Nanobody mutations against the bacterial mRNA interferase RelE/StbE

Target sequence: MPFEILYHPDVKLYDLQNIDKKTREKIKNVIEKRLRVAPQHYGKPLRKTLKGYWKLRVGDYRVVFKISGDEIWILGIIHRKDVY

Starting nanobody sequence: EVQLQASGGGLVQAGGSLRLSCAASRSISSNSRMGWYRQAPGKQRELVASILPGGITLYPDSVKGRFAISRDNAENTVYLQMNSLKPEDTAVYYCNTNTNRGEAFWGQGTQVTVSS

In silico complex, binder last:
Amino acid sequence: MPFEILYHPDVKLYDLQNIDKKTREKIKNVIEKRLRVAPQHYGKPLRKTLKGYWKLRVGDYRVVFKISGDEIWILGIIHRKDVY
Amino acid sequence: EVQLQASGGGLVQAGGSLRLSCAASRSISSNSRMGWYRQAPGKQRELVASILPGGITLYPDSVKGRFAISRDNAENTVYLQMNSLKPEDTAVYYCNTNTNRGEAFWGQGTQVTVSS
Repeated sequence: MPFEILYHPDVKLYDLQNIDKKTREKIKNVIEKRLRVAPQHYGKPLRKTLKGYWKLRVGDYRVVFKISGDEIWILGIIHRKDVY
Repeated sequence: EVQLQASGGGLVQAGGSLRLSCAASRSISSNSRMGWYRQAPGKQRELVASILPGGITLYPDSVKGRFAISRDNAENTVYLQMNSLKPEDTAVYYCNTNTNRGEAFWGQGTQVTVSS
């Protein structure tokens, strides 16, 4: 069964608004193609000490997500230059 | 209902530092995004720092390297350390939290004034 992809409201309200339309479509397509089927195969753990959080790189962007049962929550879409 | 209480503002000379605190009335989900925003008179509220689930921090270029957001889940508190302050940082600073279910909570503002 594929996972259900759910987006945190701030991803839609803030993160995606700072990304051009063409790149937004690319990122959304990669999320839907890869994470719905095999999130743990394409993602990497975000940090050793932060269990349950994952990252996926799409070009210059990092997609932060959490796997919860049959759901995947997209919690951030961030340009790598903006990550401290 | 979550109530947020922001504090730590004040008057400071350019080049100085302030630490803002934002205390929540109850535990905030680890899935929530938390942030600090500021609003100068006659301007729109703008993001100055955000901390995502998992601890990733975000800053606009105007404050990058000078401001640091941190989160203490045990104390239900978010901090904003502001260093190398400039007169253009003068604004009312607001903290917020936004849950993954779309519930947004905002604190009262705290005034930060930076004099030259």

The site on the target comprised a strand surface including Y53, V64, K66, W73, L75 and I78, bordered by H8, the acidic D10, D15 and D82, and a loop carrying L46 and L50. The nanobody met it with all three binding loops (CDRs) and some framework. Residues are numbered sequentially along each chain, without an antibody numbering scheme. Nothing here was made or measured: all structures and binding outcomes are computed predictions.

Round 1 made R33→S in the nanobody's CDR1, and the variant was predicted to bind much more weakly than the start. The arginine had formed a salt bridge with target D15, hydrogen-bonded to the backbone of L75 and rested against H8 and D10. Serine has neither that reach nor that charge, and the variant could not be placed reliably on the target.

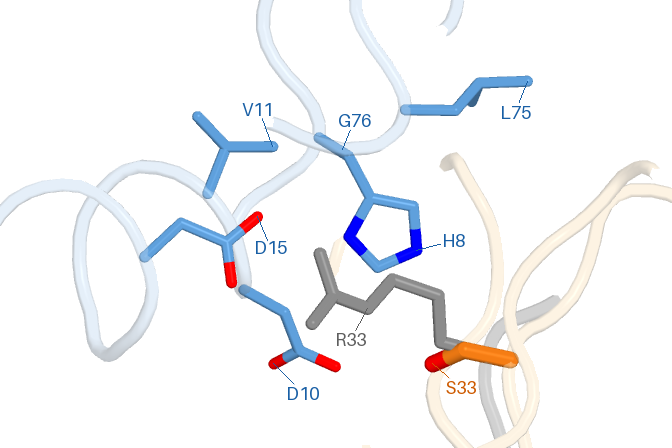
R33→S overlaid on the earlier pose near target H8, D10, D15 and L75, with the old side chain gray, the new one orange and target residues blue. Throughout, dashed lines are the polar contacts of just the one model drawn; the discussion ignores those that don't recur across predictions.

Round 2 combined S30→W and R33→N in CDR1 with L52→V and I56→W in CDR2. Predicted binding was much weaker. Nanobody S30 had hydrogen-bonded to target Y53, while L52 and I56 had leaned on target I78, with I56 also reaching L46. No dependable pose emerged. Losing the arginine may have been enough, but the four effects could not be separated.

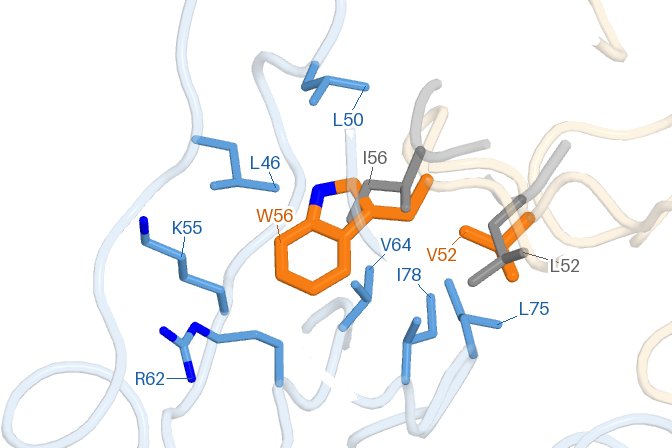
I56→W and L52→V near target L46, V64, L75 and I78.

In round 3, R33→K was predicted to bind more weakly, though the drop was smaller than with serine. The pose was again uncertain. Lysine keeps the positive charge but lacks arginine's broad guanidinium group, which probably allowed one side chain to engage both target D15 and the L75 backbone.

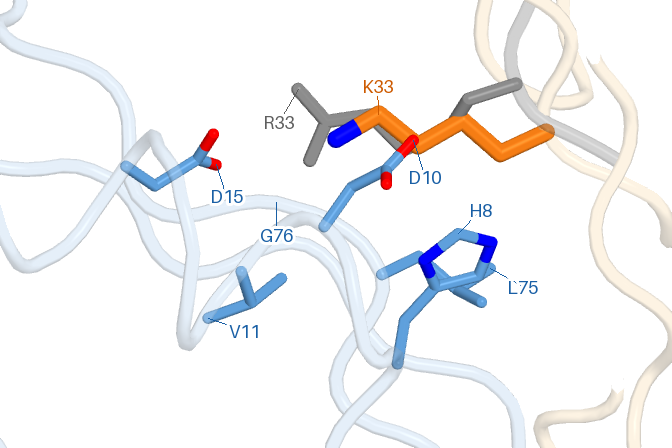
R33→K near target H8, D10, D15 and L75.

R33→G, in round 4, gave much weaker predicted binding. Glycine left no side chain to answer the target's two aspartates, and no convincing complex formed in the model. The starting nanobody remained the best design so far.

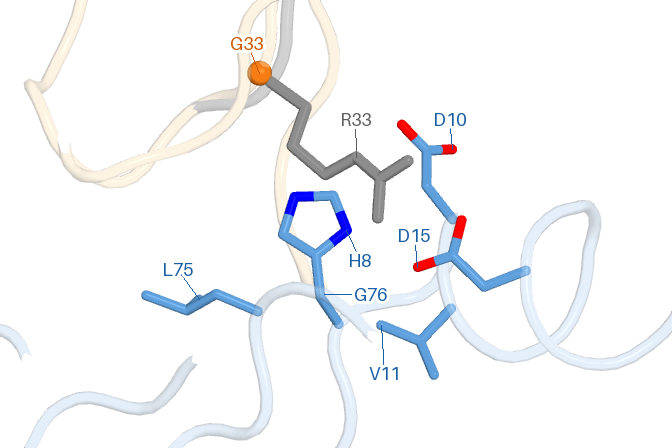
R33→G overlaid on the earlier pose near target D10, D15 and L75.

Round 5 moved to CDR3 with N100→Q, which left predicted binding about unchanged. The asparagine had touched target H8 and W73 and made a backbone hydrogen bond to H8. Glutamine kept only the W73 contact, suggesting that the link to H8 from this position mattered little. The mutation was not kept.

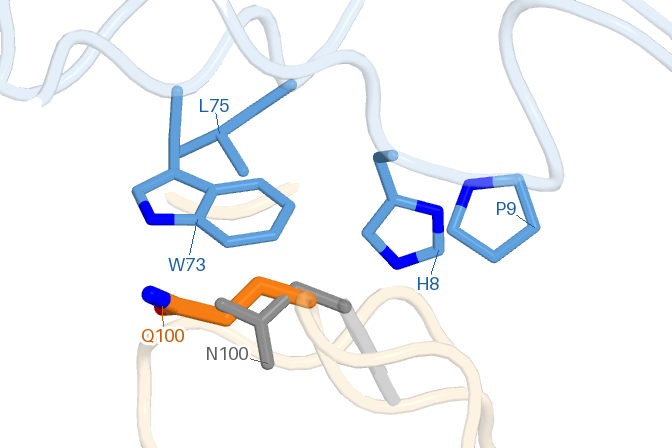
N100→Q near target H8, P9, W73 and L75.

With N100→Y in round 6, the nanobody was predicted to bind much more tightly, and this became the best design so far. Tyrosine also gave up H8 and lay against target W73, where an aromatic ring plausibly covered more nonpolar surface than either amide. Elsewhere, nanobody Y37 gained contact with target D10 and nanobody L52 with target V64, while nanobody N31 lost its hydrogen bond to target Y53.

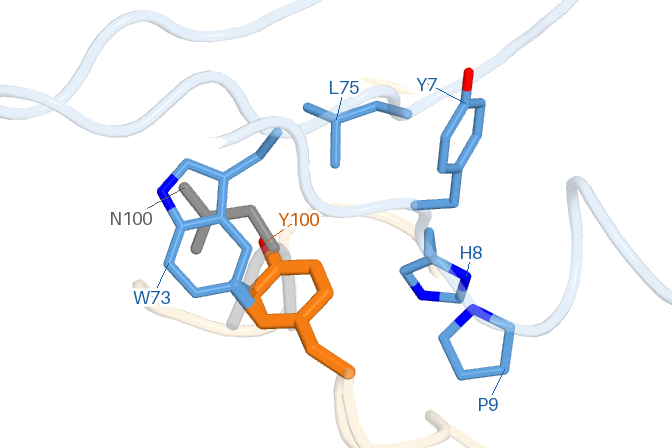
N100→Y near target H8, W73 and L75, with the old nanobody overlaid on the new pose.

Round 7 introduced S32→A in CDR1, P53→I and L58→I in CDR2, and T99→S in CDR3. The variant was predicted to bind more tightly, and all four were carried forward. Nanobody A32 grazed target Y53 and L75, where serine had made no steady contact. Nanobody I53 sat against target L50 and Y53, whereas proline had met Y53 and L75, and I58 retained the contact with target I78. Nanobody S99 made a backbone hydrogen bond to target H8, and R33 added a salt bridge to target D10. Better nonpolar fit and the extra charge pair may have helped, but no single mutation could be credited.

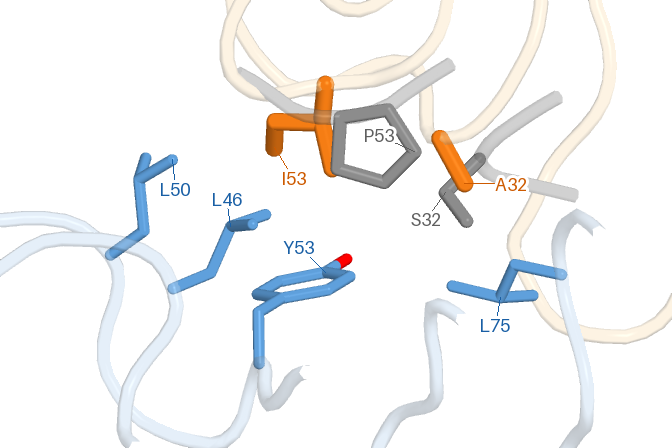
P53→I and S32→A near target L46, L50, Y53 and L75.

Round 8 tried R33→K, I53→V, I56→T and Y100→F together, and predicted binding fell far below that of the best design so far. Lysine kept the salt bridge to target D10 but lost D15 and the L75 backbone. Valine traded target L50 for L75, and threonine left target I78 for Y14 and D15. By this stage nanobody Y100 lay across target K66, S68, W73 and L75 and hydrogen-bonded to S68; phenylalanine kept the packing without that bond. Lysine was a likely contributor, given round 3, but the others' shares were unknown.

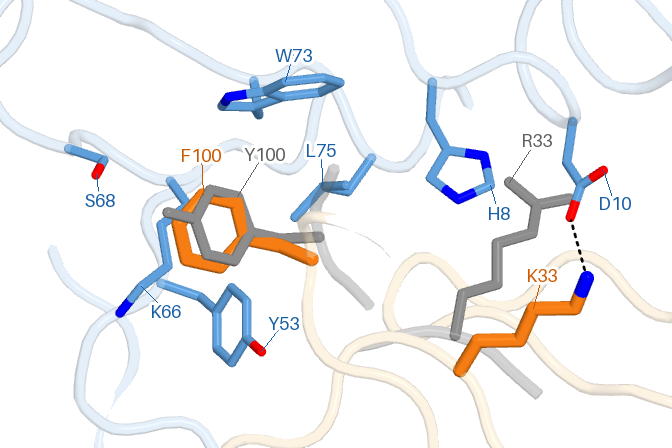
Y100→F and R33→K near target D10, K66, S68, W73 and L75.

In round 9, S30→Y, L52→F, Y100→F and R101→T together were predicted to bind much more weakly. Nanobody position 30 still only brushed target Y53, and F52 moved from target V64 to L75, G76 and I78. The ring at position 100 left target K66 and S68 for Y7, H8 and P9, keeping W73 and L75. In CDR3, R101 had paired with target E71 and rested on W73, whereas threonine made no lasting contact. Losing the polar links to S68 and E71 may have loosened the loop, although neither loss was isolated here.

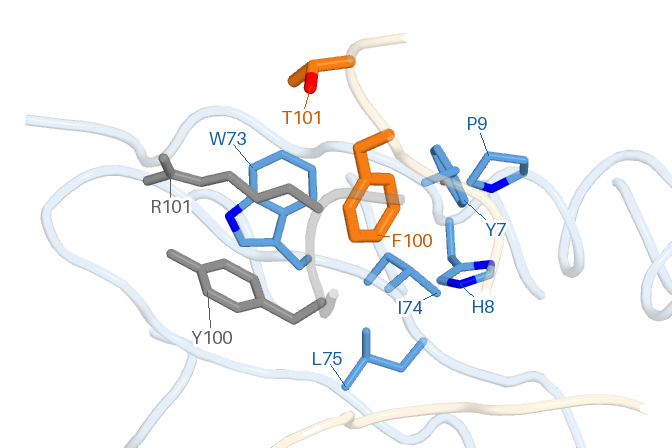
Y100→F and R101→T near target Y7, H8, P9 and W73, with the old nanobody overlaid on the new pose.

Round 10 placed L52→R in CDR2, and the result was much weaker predicted binding. The leucine had rested on target V64. In a shifted pose, the new arginine took over the bonds to target D15 and the L75 backbone, and nanobody R33 lost both. The two arginines appeared to compete for one site, so the new salt bridge merely replaced an existing one at the cost of a nonpolar contact.

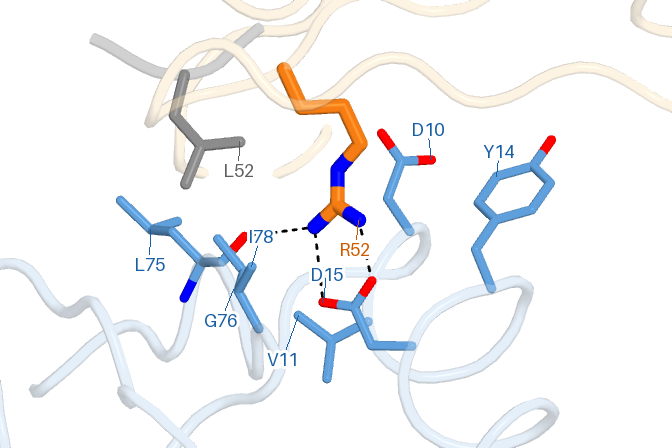
L52→R near target D10, D15, L75 and I78.

The round 11 variant, carrying R33→T, I53→G, N98→T and Y100→W, was predicted to bind much more weakly. These mutations removed the arginine that paired with target D10 and D15 and the isoleucine that lay on L50 and Y53, and altered the residues facing H8 and W73. With no trustworthy pose and the arginine gone, the round said little about tryptophan at position 100.

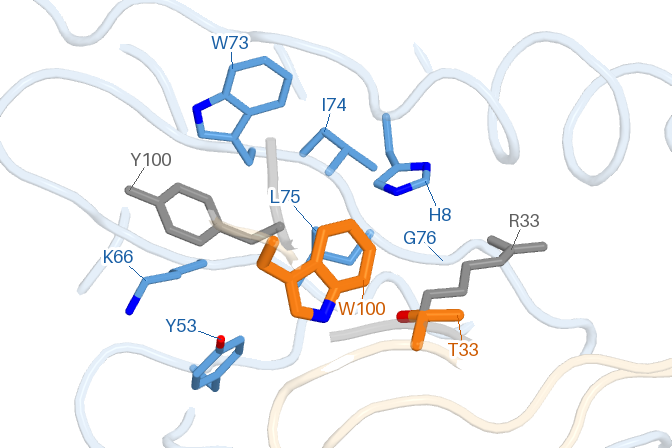
Y100→W and R33→T overlaid on the earlier pose near target H8, K66, W73 and L75.

Round 12 made R101→F alone, which weakened predicted binding greatly. The salt bridge to target E71 and the packing on W73 disappeared, and phenylalanine found no stable partner. The pose shifted, with nanobody Y100 losing target K66 and nanobody K64 losing its packing on target D82. The arginine probably helped hold CDR3 in place through its charge, which a ring could not supply.

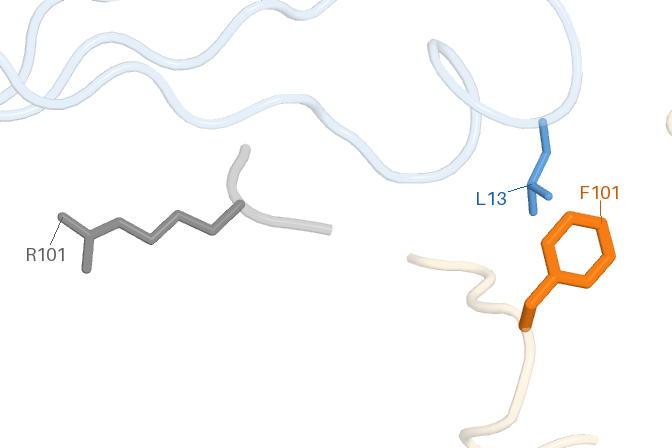
R101→F with target L13, the old nanobody overlaid on the new pose.

For R33→V in round 13, the prediction was much weaker binding. The nanobody adopted a different pose, with valine against target L50 and Y53 instead of D10, D15 and L75. A short nonpolar side chain cannot pair with aspartates, and the rearrangement suggested that the arginine also helped set the nanobody's orientation.

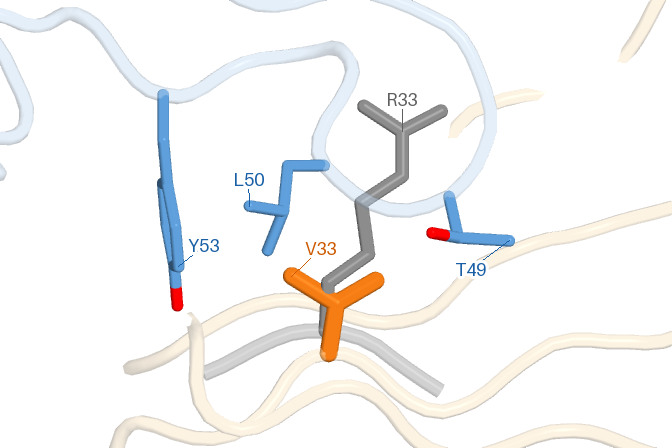
R33→V near target T49, L50 and Y53, with the old nanobody overlaid on the new pose.

Round 14 changed N98→S in CDR3. It was predicted to bind more tightly and became the best design so far. Asparagine had simply rested against target H8, while serine hydrogen-bonded to it. The smaller side chain may have fitted better beside the histidine, but nanobody S99 lost its own backbone bond to H8, so the contacts did not fully explain the gain.

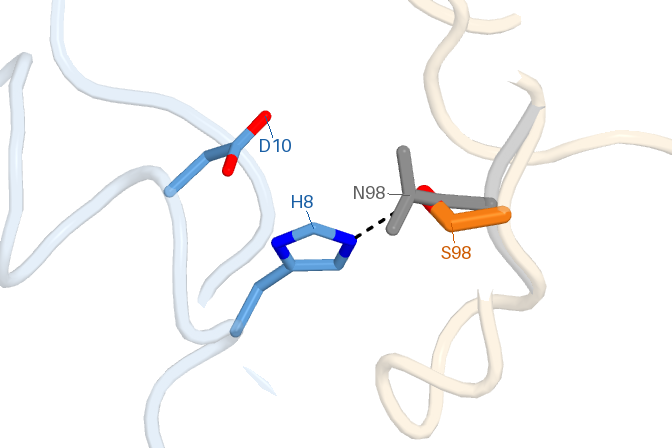
N98→S near target H8 and D10.

Much weaker binding was predicted for Y100→D in round 15. Aspartate formed a salt bridge with target K66 and a hydrogen bond to target Y53, but gave up the tyrosine's contacts with S68, W73 and L75. The new polar bonds apparently could not make up for leaving that largely nonpolar patch uncovered.

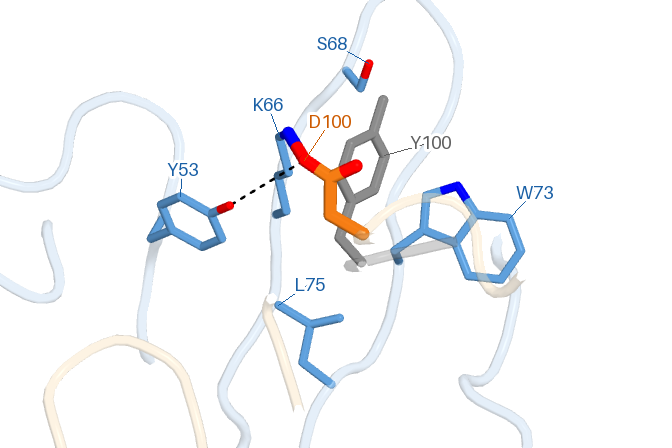
Y100→D near target Y53, K66, S68, W73 and L75.

Round 16 restored the starting residue with Y100→N, and the variant was predicted to bind much more weakly. Asparagine reached only target W73, and nanobody S98 lost its hydrogen bond to target H8. This mirrored round 6 and supported the value of the tyrosine in a second background.

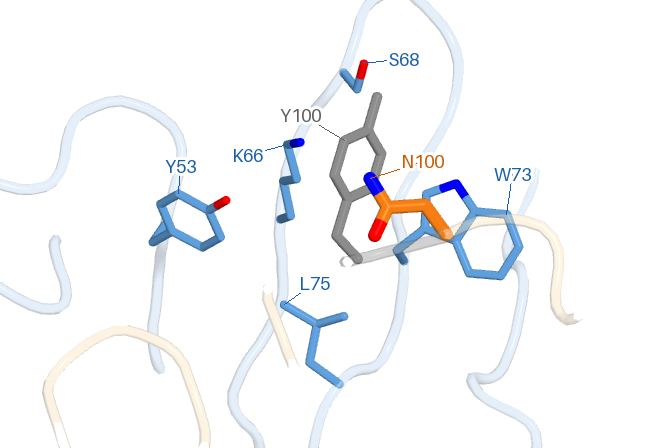
Y100→N near target K66, S68, W73 and L75.

The best design overall came from round 14 and carried S32→A, P53→I, L58→I, N98→S, T99→S and N100→Y. It was predicted to bind much more tightly than the start, with a confidently modelled interface.

Final nanobody sequence: EVQLQASGGGLVQAGGSLRLSCAASRSISSNARMGWYRQAPGKQRELVASILIGGITIYPDSVKGRFAISRDNAENTVYLQMNSLKPEDTAVYYCNTSSYRGEAFWGQGTQVTVSS

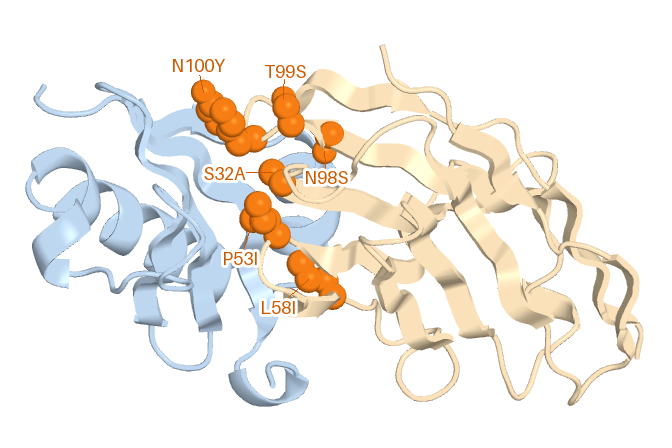
The whole final complex, with the target pale blue, the nanobody pale orange and the side chains that differ from the start as orange spheres.

The predictions favored three nanobody residues above all: arginine at 33, to engage target D10, D15 and the L75 backbone; tyrosine at 100, to cover target K66, S68, W73 and L75; and arginine at 101, to pair with target E71. They also preferred serine to asparagine at 98, beside target H8. Aliphatic side chains at nanobody 52, 53, 56 and 58 met target V64, L50, Y53 and I78, while framework Y37 and K64 engaged target D10 and D82, though most of these positions were never varied alone. The predictions argued against replacing R33, even with lysine, adding a competing arginine at 52, putting small polar or acidic residues at 100, or exchanging the charge at 101 for a nonpolar ring.